Q: The target is the molybdopterin synthase sulfur carrier subunit from the Terrabacteria group: MSQVTVLLRGAYRDFAGRSRMSVDAATVGEALERAIEACPALRERVRDEHGRLREHLNVFANDEDIRRLDGERTALNEGDIVHLIPAISGG

The starting binder is an antibody Fv: VH: QVELVQSGAEVKKPGESLKISCKGSGYSSSISGIGWVRQAPGKGLEWMGIINPEDGDTRYSPSFQGQVTISADKSISTAYLQWSSLKASDTAMYYCATLYWLRETLAYWGQGTLVTVSS VL: DIALTQPASVSGSPGQSITISCTGTSSDNGDHYIISWYQQHPGKAPKLMIYDDDQRPSGVSNRFSGSKSGNTASLTISGLQAEDEADYYCSSFVWPTLSTVFGGGTKLTVL

How does it sit on the target?

A: All structures and binding effects here are computed; nothing has been made or measured. H: and L: mark heavy- and light-chain residues, numbered sequentially along each chain; unprefixed residues are the target's.

H:Leu102 rests against Phe60, Asp63, His83 and Ile85, while H:Trp101 and L:Trp95 meet Ile88. Salt bridges join H:Glu104 to Arg9 and Arg13, L:Asp52 to Arg9, L:Asp53 to Arg20, and H:Arg103 to Asp63. This is our first reference, the best design so far.

Q: What happens to binding with L:His32→Val and L:Pro96→Asp?

A: It is predicted to improve, and both replacements enter the reference. Valine keeps histidine's contact with Gly17 and trades a backbone hydrogen bond to Arg13 for packing against it. L:Trp95 also gains Ile85. Neither residue at L:96 touches the target steadily, but the credit cannot be divided.

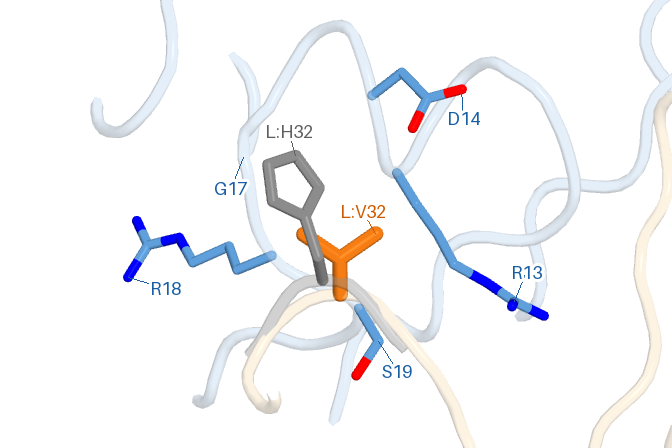
L:His32→Val near Arg13 and Gly17, with the old side chain gray, the new one orange and target residues blue. In every panel, a dashed line is a polar contact in that particular model; the description keeps to bonds found in a majority of the models.

Q: Does L:Asp31→Lys strengthen or weaken the complex?

A: It strengthens the modelled complex and is kept. Aspartate's contacts with Arg18 and Ser19 disappear, as does the L:Asp53 bridge to Arg20. However, L:Val32 gains backbone hydrogen bonds to Arg13 and Asp14 and contact with Arg18. Lysine only grazes Asp14, though a positive charge may suit that acidic neighbour.

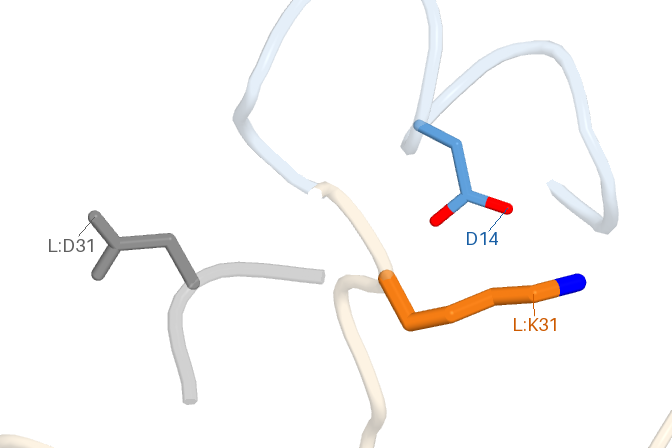
L:Asp31→Lys beside Asp14, with the old binder laid onto the new pose.

Q: Is H:Glu54→Asp with L:Trp95→Ile favourable or unfavourable?

A: Very unfavourable, by prediction, so the reference stands. No reliable pose emerges. H:Glu54 has no stable contact in the reference, whereas L:Trp95 spans Arg9, Gly10, Ile85, Pro86 and Ile88, making loss of its broad ring the likelier cause.

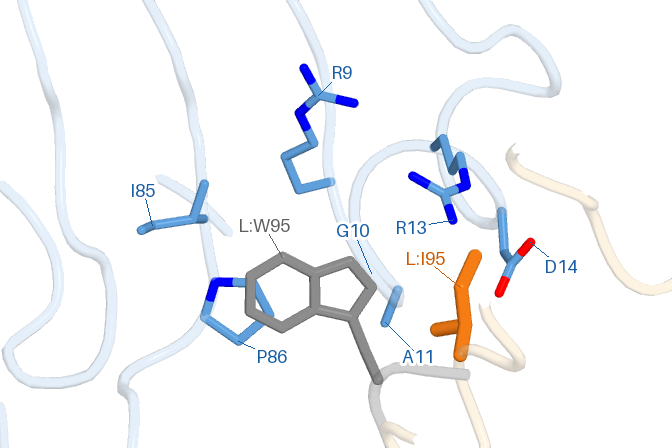
L:Trp95→Ile laid onto the reference pose near Gly10, Ile85 and Pro86.

Q: Do H:Asp55→Phe, H:Tyr100→Lys, H:Leu102→Lys and H:Glu104→Arg make the binder stickier?

A: No, it is predicted to be far less sticky, with no dependable pose. In the reference, H:Tyr100 hydrogen-bonds to Asp63 and H:Glu104 pairs with Arg9 and Arg13. Reversing that glutamate's charge could repel both arginines, although no replacement is isolated.

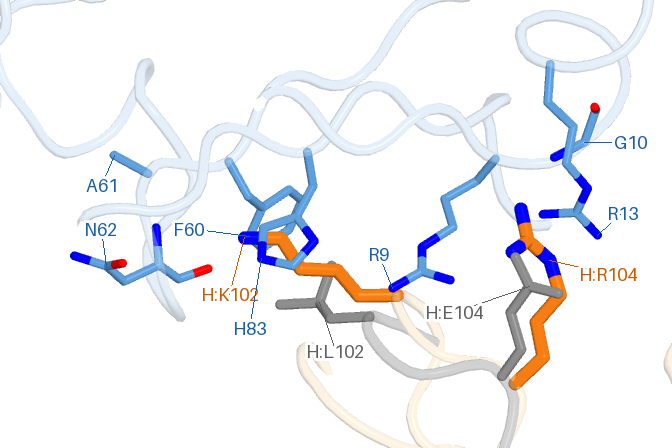
H:Leu102→Lys and H:Glu104→Arg laid onto the reference pose near Arg9, Arg13 and Phe60.

Q: What happens if we go with H:Leu102→Phe and L:Ile34→Glu?

A: Predicted binding gets weaker. Glutamate turns glancing contacts into a salt bridge with Arg13 and a hydrogen bond to Ser19. But phenylalanine loses leucine's contacts with Phe60 and Asp63, perhaps because its rigid ring fits less well. A bridge between L:Asp54 and Arg20 also goes.

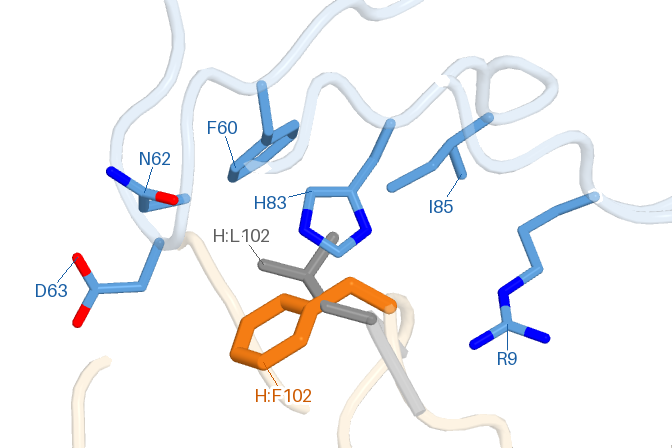
H:Leu102→Phe among Phe60, Asp63, His83 and Ile85.

Q: Does L:Gly30→Arg strengthen or weaken the complex?

A: Neither, in the prediction, so the reference stays. Both residues merely brush Asp14, and the added charge forms no salt bridge.

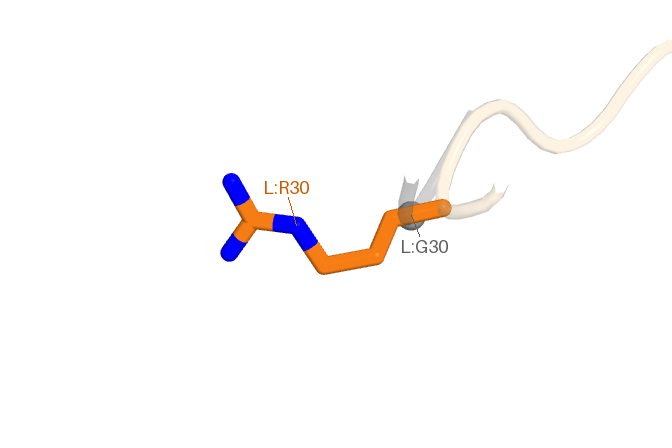
L:Gly30→Arg, with no target residue close enough to draw.

Q: Are H:Arg103→Thr, L:Asn29→Pro, L:Gly30→Asp and L:Ile34→Val favourable or unfavourable?

A: Favourable, as computed, and all four join the reference. The contacts do not explain why. Before and after this step, H:103 skims Arg9, L:30 skims Asp14, L:34 lightly meets Arg9, Arg13 and Ser19, and L:29 has no lasting contact.

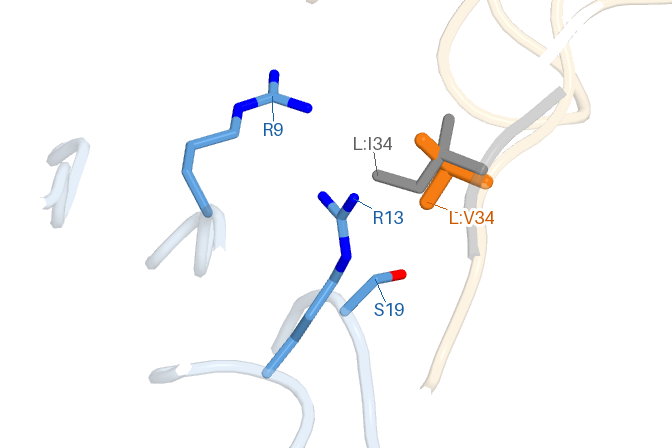
L:Ile34→Val near Arg9, Arg13 and Ser19.

Q: Do L:Asp54→Gln and L:Trp95→Arg make it stickier?

A: No, much less sticky by prediction, and the pose is uncertain. Glutamine removes the charge that pairs with Arg20, while arginine puts a positive charge where tryptophan covers Ile85, Pro86 and Ile88. Either could hurt.

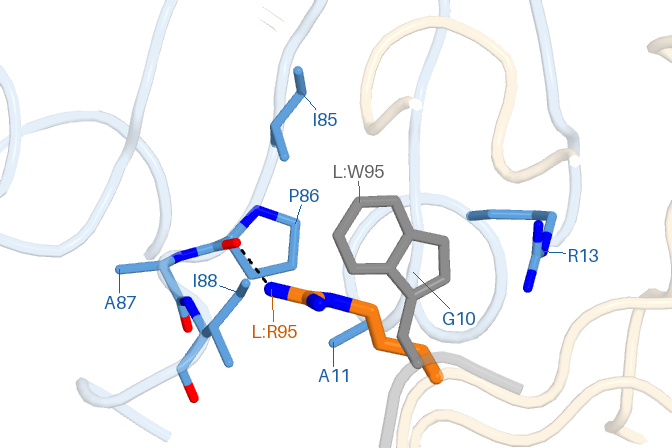
L:Trp95→Arg near Arg13, Ile85, Pro86 and Ile88.

Q: What happens with H:Asp55→Gln, H:Asp57→Thr, L:Asp30→His and L:Asp52→Gln?

A: Binding is expected to get much weaker. L:Gln52 keeps the backbone hydrogen bond to Arg20 but loses the bridge to Arg9, and H:Gln55 loses the hydrogen bond to Ser89. New packing, including H:Thr57 against Gly90, apparently cannot compensate.

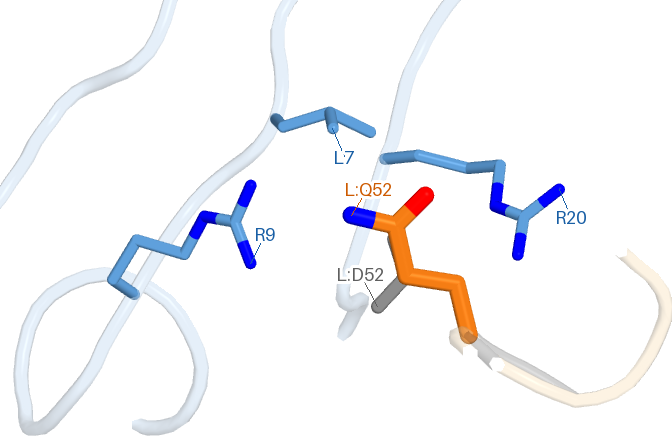
L:Asp52→Gln near Leu7, Arg9 and Arg20.

Q: Do H:Asn52→Phe and L:Trp95→Ser strengthen or weaken the complex?

A: They greatly weaken it in the model. Phenylalanine settles against Ile88, which asparagine only grazes, but serine retains just Gly10 of tryptophan's partners. H:Glu104 also loses its bridge to Arg9. Serine is probably too small to cover this patch.

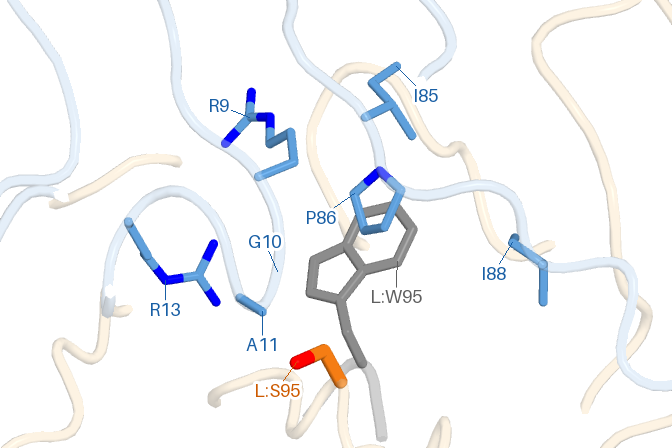
L:Trp95→Ser near Gly10, Ile85, Pro86 and Ile88.

Q: Are L:Asp30→Gly, L:Val32→Ala, L:Asp52→Leu and L:Leu98→Met favourable or unfavourable?

A: Strongly unfavourable, the prediction says. L:Leu52 reaches Leu7 but cannot pair with Arg9's charge. L:Ala32 loses Gly17 and the backbone hydrogen bonds to Arg13 and Asp14. L:Asp96 also comes near the like-charged Asp14. These changes may outweigh a regained bridge from L:Asp53 to Arg20.

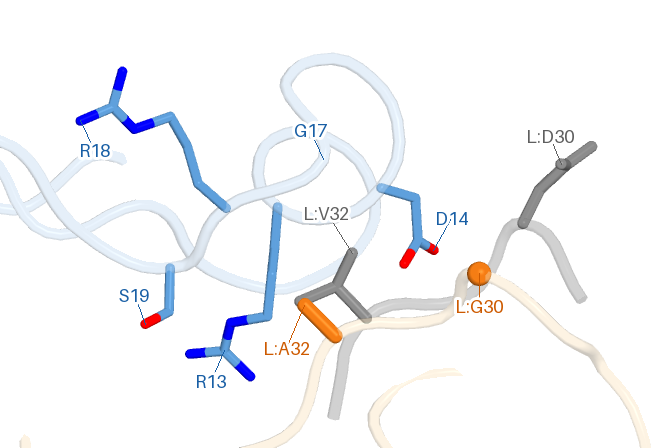
L:Val32→Ala and L:Asp30→Gly near Arg13, Asp14 and Gly17.

Q: Do H:Asp57→Leu, H:Trp101→Val, H:Thr103→Trp and L:Lys31→Arg make it stickier?

A: No, less sticky, as modelled. H:Leu57 gains packing along Ile88, Ser89 and Gly90, but H:101 shifts from Ile88 to Ile85, which H:Leu102 loses. L:Arg31 also lacks the bridge that lysine makes to Asp14 in the current reference. No single cause stands out.

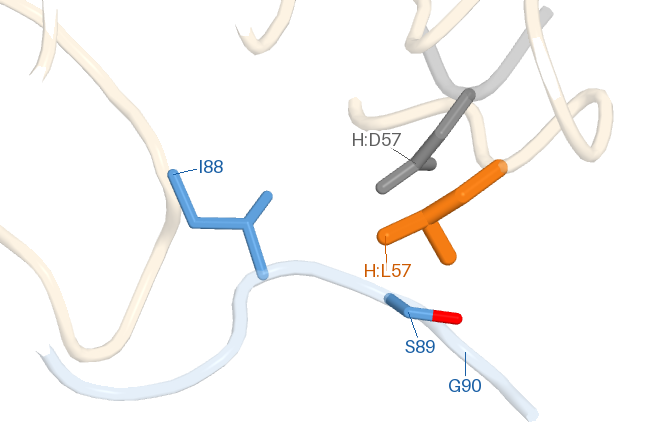
H:Asp57→Leu beside Ile88, Ser89 and Gly90.

Q: What happens to binding with H:Leu102→Asp?

A: It is predicted to get far weaker. The backbone hydrogen bond to Arg9 and contact with His83 survive, but packing against Phe60, Asp63 and Ile85 is lost. A short acid probably suits neither the nonpolar surface nor nearby Asp63.

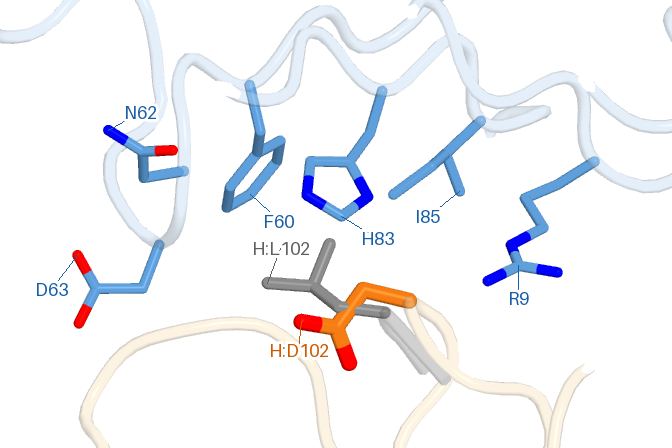
H:Leu102→Asp among Phe60, Asp63, His83 and Ile85.

Q: Do H:Leu102→Lys and L:Asp30→Asn strengthen or weaken the complex?

A: They weaken the computed complex. Lysine keeps Phe60, His83 and Ile85, bridges to Asp63 and hydrogen-bonds to Asn62's backbone, while L:30 still only brushes Asp14. These contacts do not explain the decline; stripping water from lysine's charge may cost more than the new bonds repay.

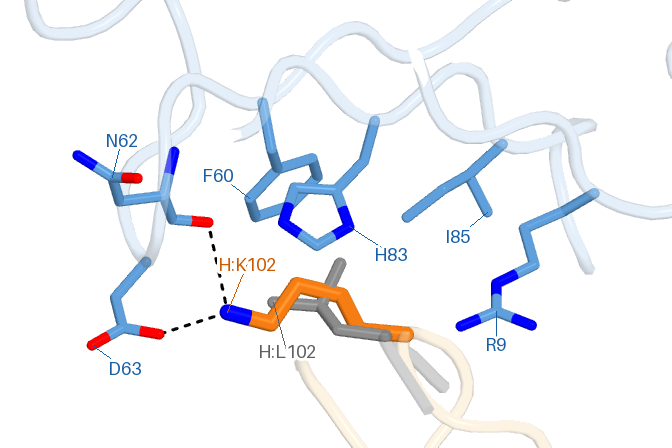
H:Leu102→Lys near Phe60, Asn62 and Asp63.

Q: Are H:Asp55→Leu, H:Glu104→Asp, L:Val32→Glu and L:Trp95→Leu favourable or unfavourable?

A: Very unfavourable in prediction, with no trustworthy pose. Possible costs include losing H:Asp55's hydrogen bond to Ser89, shortening the acid that reaches Arg9 and Arg13, placing negative charge near Asp14 and removing tryptophan's ring.

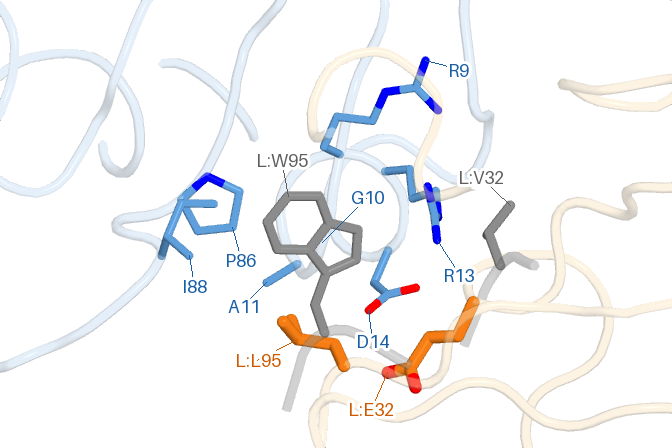
L:Trp95→Leu and L:Val32→Glu laid onto the reference pose near Arg13, Asp14 and Pro86.

Q: Which design is best overall?

A: The reference from step seven, predicted to bind far better than the start. It carries H:Arg103→Thr, L:Asn29→Pro, L:Gly30→Asp, L:Asp31→Lys, L:His32→Val, L:Ile34→Val and L:Pro96→Asp, and its interface is confidently modelled.

Its sequence is: VH: QVELVQSGAEVKKPGESLKISCKGSGYSSSISGIGWVRQAPGKGLEWMGIINPEDGDTRYSPSFQGQVTISADKSISTAYLQWSSLKASDTAMYYCATLYWLTETLAYWGQGTLVTVSS VL: DIALTQPASVSGSPGQSITISCTGTSSDPDKVYVISWYQQHPGKAPKLMIYDDDQRPSGVSNRFSGSKSGNTASLTISGLQAEDEADYYCSSFVWDTLSTVFGGGTKLTVL

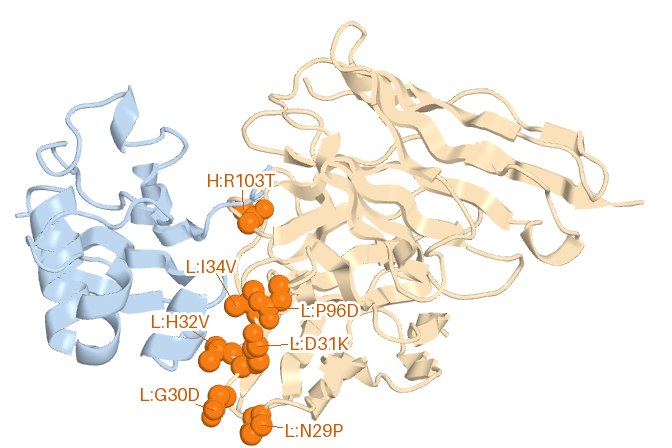
The whole final complex, target pale blue and binder pale orange, with side chains that differ from the start as orange spheres.

Q: What does this target want from a binder?

A: The predictions favour nonpolar packing flanked by matched charges: leucine at H:102 against Phe60, His83 and Ile85, and tryptophan at L:95 across Gly10, Pro86 and Ile88. Acids at H:104, L:52 and L:54 meet Arg9, Arg13 and Arg20, and H:Asp55 hydrogen-bonds to Ser89. Lysine at L:31 pairs with Asp14, while valine at L:32 fits against Arg13, Gly17 and Arg18.

They disfavour charge or an aromatic ring at H:102, replacing L:Trp95, and neutralizing or reversing those acids. Of these preferences, only those at L:31 and H:102 have support from single replacements; the rest are inferred from combinations.